Q: The target is HxlR, an HTH-type transcriptional activator from Actinomycetes, and the design is a 93-residue minibinder.

Target sequence: MASVENVTGPTFDPYERGCPSRDLLDQIGSKWAVLVLGELGRNGTSRFGRLRQALEGVSEKMLTQTLRTLERDGLISRTVYPEVPPHVEYELTALGQTLREPLKALTEWSVTHIEEVITAREEYDGRTGRSR

Starting binder sequence: NFTADEVNAIVDEYLAGLEPTPIDSGEPEFEALRFDFTDPIDGKAKYLEKYQPKEDVLDVYDDGELVLVFYFLFDEDGNQLGMAVRDVEVDNN

How does this design sit on the target?

A: The structures and binding outcomes here are all computed predictions, not measurements. In a binder loop, Glu27 and Glu29 form salt bridges with target Arg47 and Arg78. The binder's strands lay Phe30, Tyr51, Phe70, Phe72 and Phe74 against a target stretch rich in valine and proline, from Val80 to Val88. The binder's second helix and nearby residues meet the target helix bearing Glu60, Lys61, Thr64, Gln65 and Arg68.

Q: Call the best design so far the baseline. Does the binder edit Val60→Ala hurt or help?

A: It helps predicted binding, and the variant becomes the baseline. Val60, in the second helix, rests against target Lys61, Thr64 and Gln65. Alanine gives up Lys61 but gains a backbone hydrogen bond to target Arg68, while binder Glu29 picks up target Val88. A smaller side chain may let the helices settle closer.

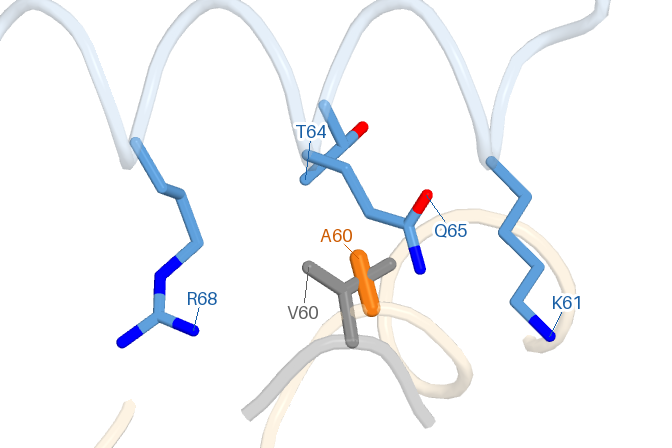
Val60→Ala, with the old side chain in gray, the new in orange, and target Lys61, Thr64, Gln65 and Arg68 in blue. Throughout, dashed lines are the polar contacts of just the one model drawn; the text goes by what most predictions agree on, which may be fewer bonds.

Q: Would the Glu27→Phe variant outcompete the baseline?

A: No, it is predicted to lose badly. In the baseline, Glu27 pairs with target Arg47 and touches Pro85 and His87. Phenylalanine cannot form that salt bridge, which may contribute, but the variant has no reliable placement to inspect.

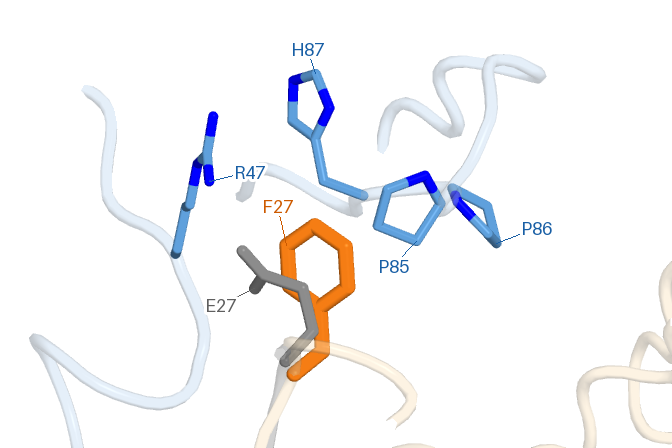
Glu27→Phe with target Arg47, Pro85, Pro86 and His87.

Q: After Phe30→Arg and Glu65→Asp together, does binding go down?

A: Yes, predicted binding drops. Phe30, on the first strand, lies against target Pro86 and Val88; arginine instead brings positive charge near target Arg78, and binder Glu29 loses its salt bridge there. Asp65 retains the pairing with target Arg68. Position 30 looks the likelier cause, though the edits are not separated.

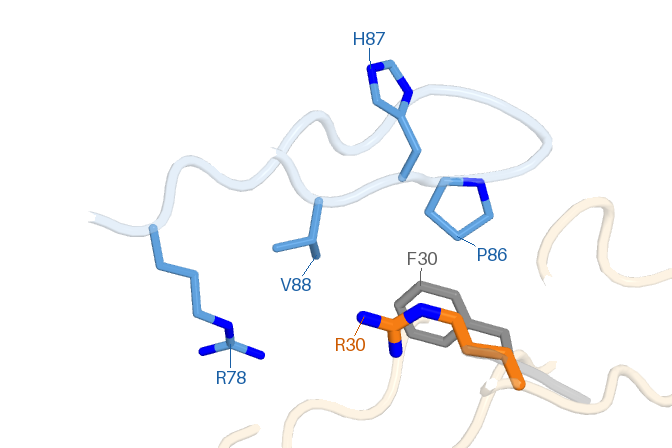
Phe30→Arg with target Arg78, Pro86, His87 and Val88.

Q: Is binding stronger or weaker with Asp59→Thr?

A: Weaker, as modelled. Both side chains touch target Lys61 from the second helix, so the contacts leave this unexplained. Losing a negative charge beside the lysine is one possibility.

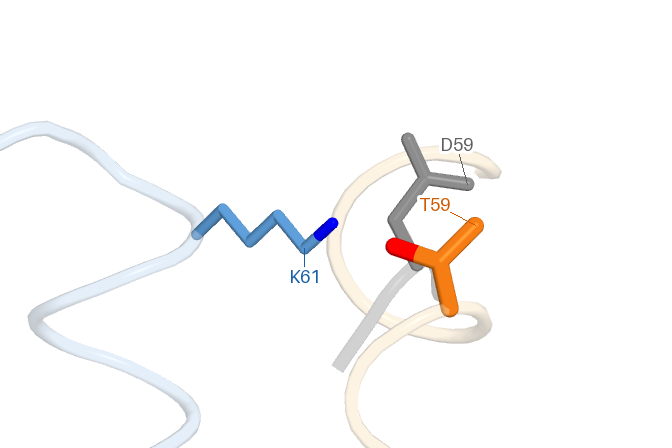
Asp59→Thr with target Lys61.

Q: Would you expect Tyr61→Leu to help the binder engage?

A: No, it is expected to hinder engagement severely. This loop residue still touches target Arg68, but that arginine loses its hydrogen bond from binder Ala60 and its salt bridge with binder Glu65. Binder Asp59 also leaves target Lys61. A flat ring may hold the arginine in position for its other partners.

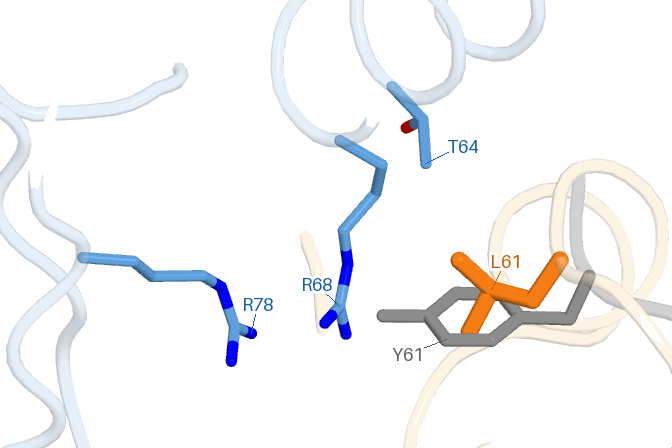
Tyr61→Leu with target Thr64, Arg68 and Arg78.

Q: Does Asp56→Glu improve the fit at the interface?

A: Yes, computed binding improves, and the edit is kept. Asp56, in the second helix, merely sits near the like charge of target Glu60. Glutamate shares that drawback, but hydrogen-bonds to the Glu60 backbone and rests against target Glu60 and Lys61. Its extra reach seems to outweigh the loss of binder Glu29's hydrogen bond to target Tyr90.

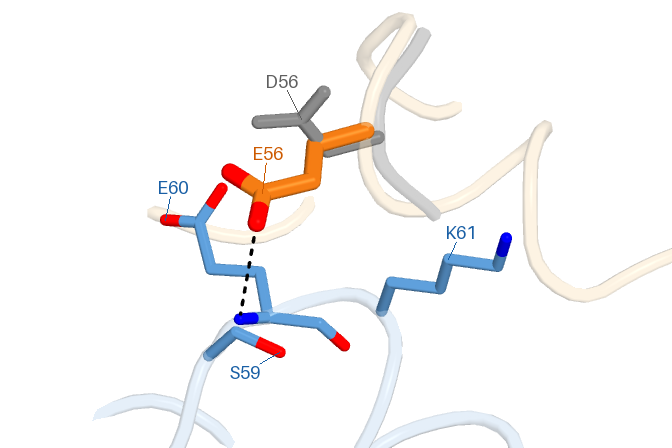
Asp56→Glu with target Ser59, Glu60 and Lys61.

Q: Does Phe70→Tyr hurt or help?

A: It hurts predicted binding. Either ring, on the third strand, meets target Val80, Pro82 and Pro86. Binder Leu68 loses target Val80, although binder Glu29 and Tyr51 gain contacts. These mixed changes give no clear cause; a hydroxyl may suit this nonpolar patch poorly.

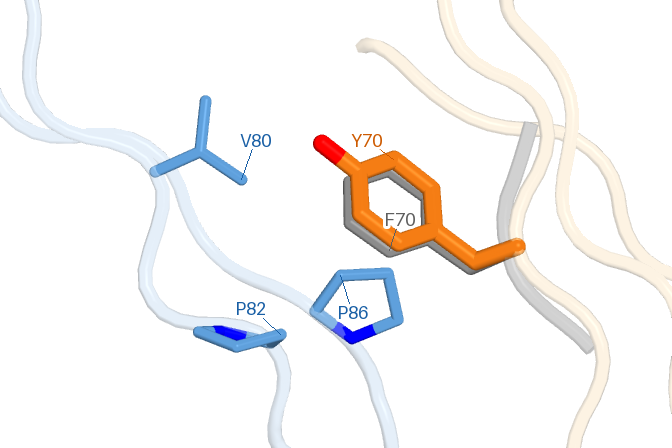
Phe70→Tyr with target Val80, Pro82 and Pro86.

Q: Would a variant with Glu29→Ala and Phe30→Tyr outcompete the baseline?

A: No, it is predicted to fall far behind, and its position on the target is uncertain. Glu29 normally pairs with target Arg78 and touches Phe48 and Val88, while binder Phe30 covers target Pro86 and Val88. Removing the charge or adding the hydroxyl could each be costly.

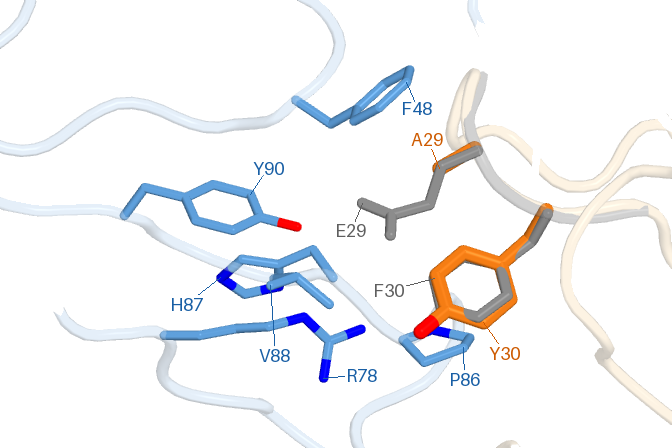
Glu29→Ala and Phe30→Tyr, overlaid on the earlier design's pose, with target Phe48, Arg78, Pro86 and Val88.

Q: Does binding fall after Glu29→Asp with Tyr61→Thr?

A: Yes, predicted binding falls sharply, and no dependable arrangement emerges. Aspartate may be too short to reach target Arg78 as Glu29 does, and threonine removes the ring lying against target Arg68. Neither edit can be blamed alone.

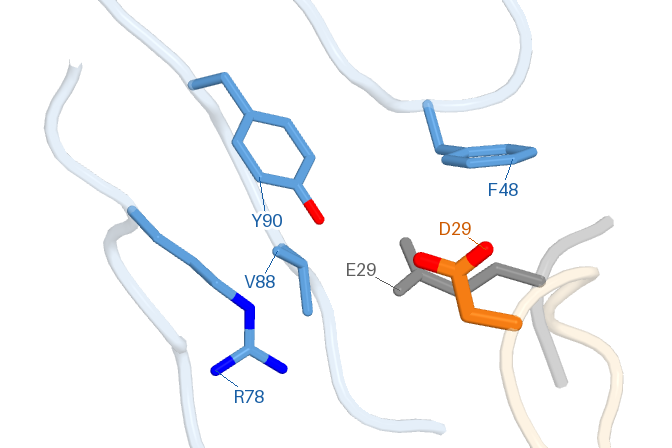
Glu29→Asp with target Phe48, Arg78, Val88 and Tyr90.

Q: Stronger or weaker with Pro28→Glu and Phe72→Ala?

A: Stronger in the prediction, so both join the baseline. Loop residue 28 still touches target Gly49, now near the like charge of target Glu60. Phe72, on the third strand, spans target Pro82, Glu83, Val84 and Pro86; alanine keeps only Val84. Binder Tyr51, Met83 and Glu29 gain contacts with target Val84, Glu83 and Tyr90 respectively, while binder Glu27 and Glu29 shed some packing. The interface may resettle once the bulky ring goes, but either edit could supply the gain.

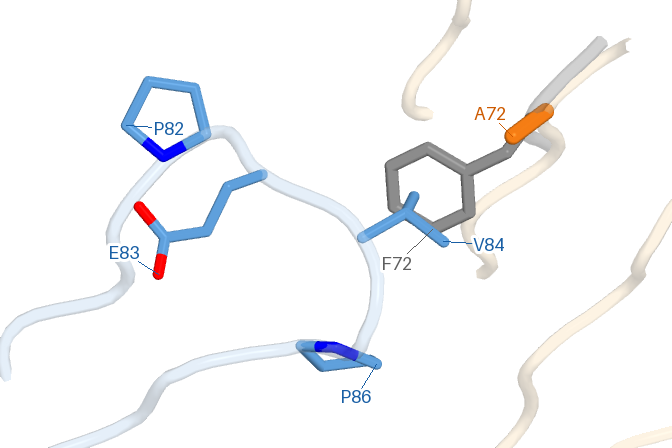
Phe72→Ala with target Pro82, Glu83, Val84 and Pro86.

Q: Should Glu65→Phe help the binder engage?

A: No, modelled engagement is far poorer. Glu65, on the third strand, forms a salt bridge with target Arg68, which phenylalanine only grazes. The charge pairing appears to be what matters here.

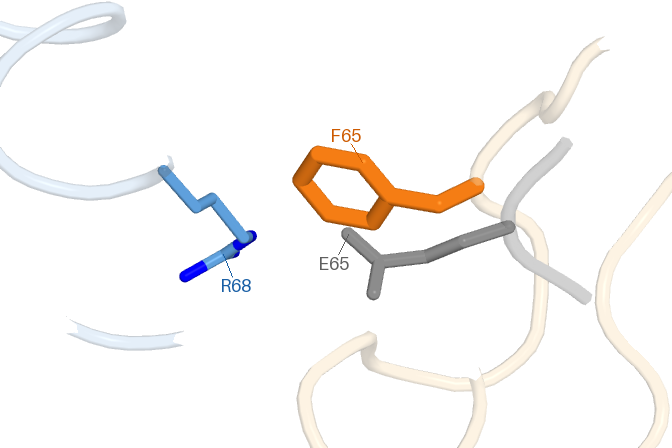
Glu65→Phe with target Arg68.

Q: Does Asp59→Trp improve complementarity?

A: No, predicted binding worsens greatly. Asp59 lies against target Lys61, whereas the tryptophan variant cannot be placed with confidence. Like threonine, it removes the negative charge, and its bulk may add a further penalty.

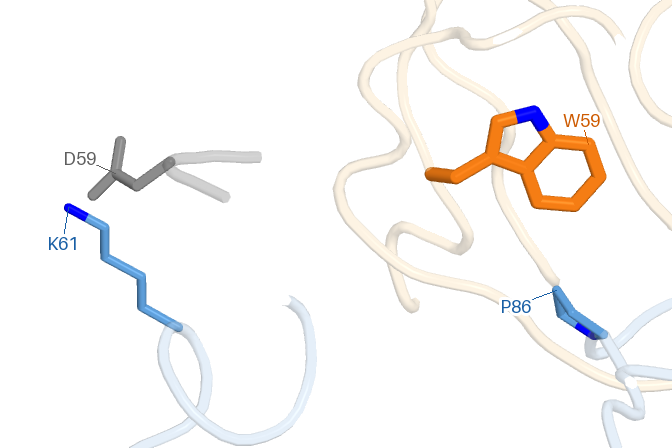
Asp59→Trp, overlaid on the earlier design's pose, with target Lys61 and Pro86.

Q: Does Ala60→Arg help or hurt?

A: It hurts predicted binding badly. Arginine keeps target Thr64 and the backbone hydrogen bond to Arg68, but loses Gln65. Binder Lys54 and Glu56 lose their salt bridge and packing, respectively, with target Glu60, and binder Val57 leaves target Thr64. A long, positive side chain plausibly pushes the helices out of alignment.

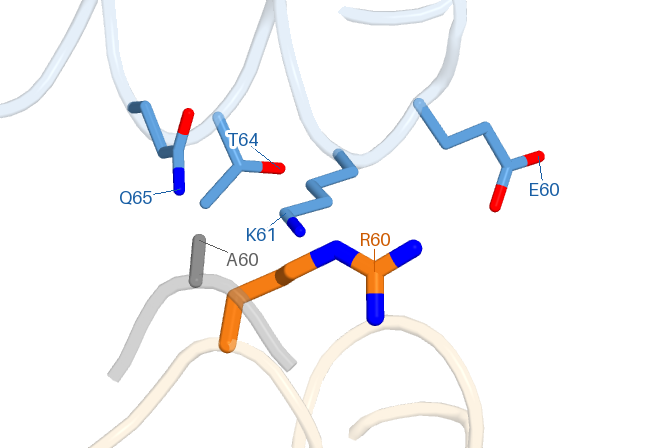
Ala60→Arg with target Glu60, Lys61, Thr64 and Gln65.

Q: Would the Tyr61→Phe variant outcompete the baseline?

A: Plausibly not; they are predicted to be evenly matched, and tyrosine stays. Both rings lie against target Arg68. Together with the leucine result, this suggests that the ring matters and the hydroxyl is dispensable.

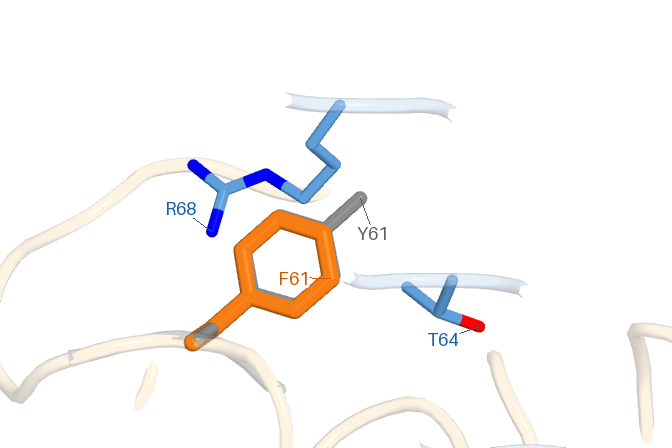
Tyr61→Phe with target Thr64 and Arg68.

Q: After Glu27→Ser, does binding go down?

A: Yes, computed binding declines. The salt bridge to target Arg47 disappears, and serine finds no lasting contact. It is probably too short, as well as uncharged, to stand in for glutamate.

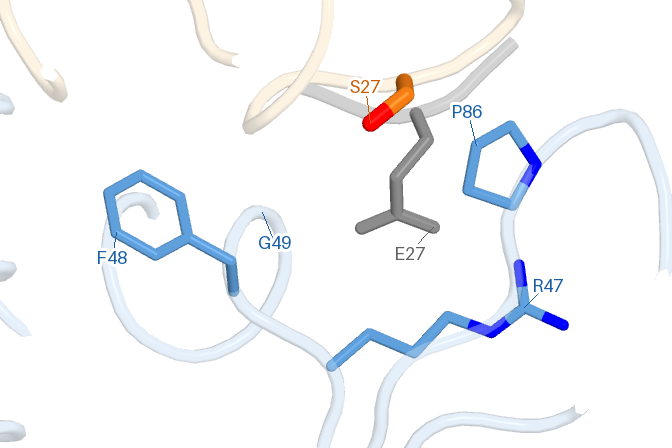
Glu27→Ser with target Arg47, Phe48, Gly49 and Pro86.

Q: Which word fits Phe30→Asp, stronger or weaker?

A: Weaker, by a wide predicted margin. The ring's packing against target Pro86 and Val88 shrinks to a glancing touch on Pro86. Despite some new contacts elsewhere, binder Glu29 loses its bonds to target Arg78 and Tyr90. With either charge faring poorly at position 30, this patch seems to need a nonpolar partner.

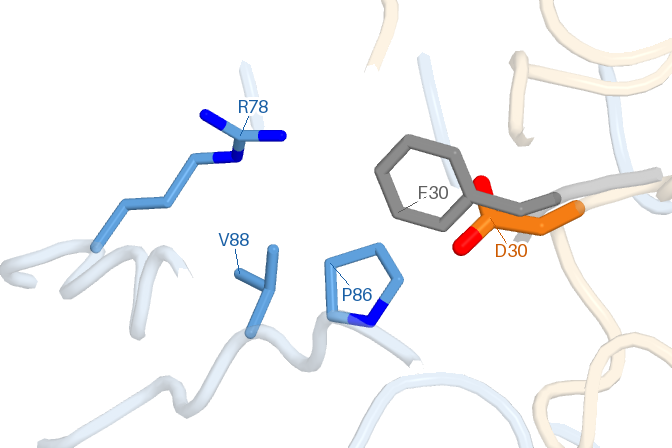
Phe30→Asp with target Arg78, Pro86 and Val88.

Q: Would you expect Ala60→Glu with Tyr61→His to aid engagement?

A: No, the pair is expected to hinder it greatly. The new glutamate trades target Gln65 for Lys61, and histidine adds a hydrogen bond to target Arg68. Yet binder Glu56, Val57 and Asp59 all lose packing along the target helix. This resembles Ala60→Arg and suggests crowding, though histidine may contribute.

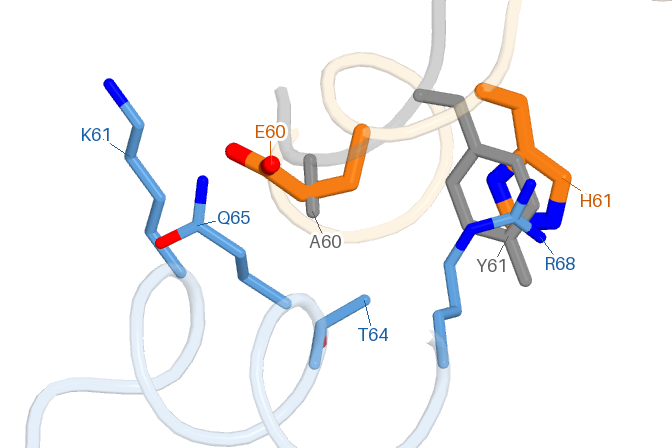
Ala60→Glu and Tyr61→His with target Lys61, Thr64, Gln65 and Arg68.

Q: Do Glu27→Val and Ala60→Ile improve the fit?

A: No, predicted binding is much worse, with no trustworthy bound structure. Valine cannot pair with target Arg47, and isoleucine adds bulk where alanine meets target Thr64 and Gln65. Earlier variants make both suspect.

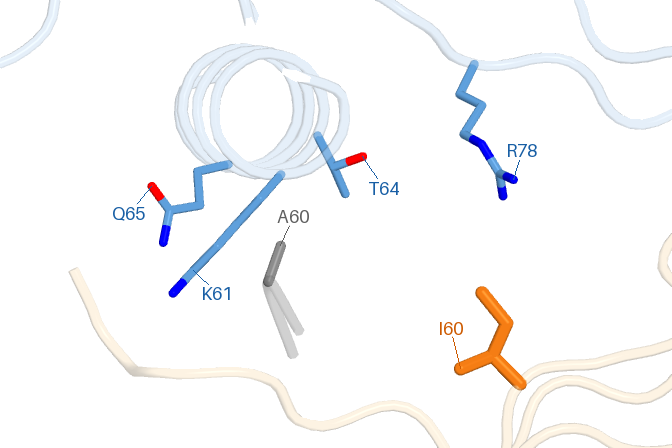
Ala60→Ile, overlaid on the earlier design's pose, with target Lys61, Thr64, Gln65 and Arg78.

Q: Which design is best overall?

A: The one carrying Val60→Ala, Asp56→Glu, Pro28→Glu and Phe72→Ala. It is predicted to bind far better than the start, and its interface is modelled with confidence.

Final binder sequence: NFTADEVNAIVDEYLAGLEPTPIDSGEEEFEALRFDFTDPIDGKAKYLEKYQPKEEVLDAYDDGELVLVFYALFDEDGNQLGMAVRDVEVDNN

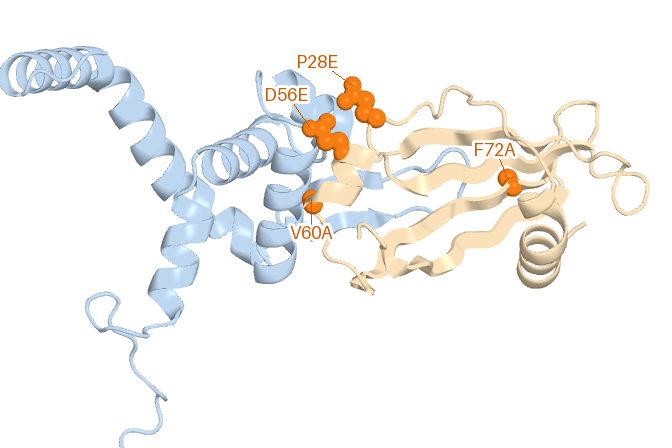
The final complex, with the target in pale blue, the binder in pale orange and side chains that differ from the start as orange spheres.

Q: What does this target want from a binder?

A: The predictions favor acidic partners for its arginines: binder Glu27 for target Arg47, Glu29 for Arg78, and Glu65 for Arg68. That last arginine also seems to want a tyrosine or phenylalanine ring at binder position 61.

Against the target's valines and prolines, they favor phenylalanine at binder positions 30 and 70, with Tyr51, Leu68 and Met83 packing nearby. Position 72 can be small, at least alongside Glu28. Against the target helix, they favor a small alanine at binder position 60, glutamate's reach at 56 and aspartate at 59.

They argue against stripping those acids, putting a charge at 30, adding a hydroxyl at 70, swapping the ring at 61 for leucine, or placing bulk at 60. An edit can keep its own contact and still cost its neighbors theirs, so judge it across the whole interface.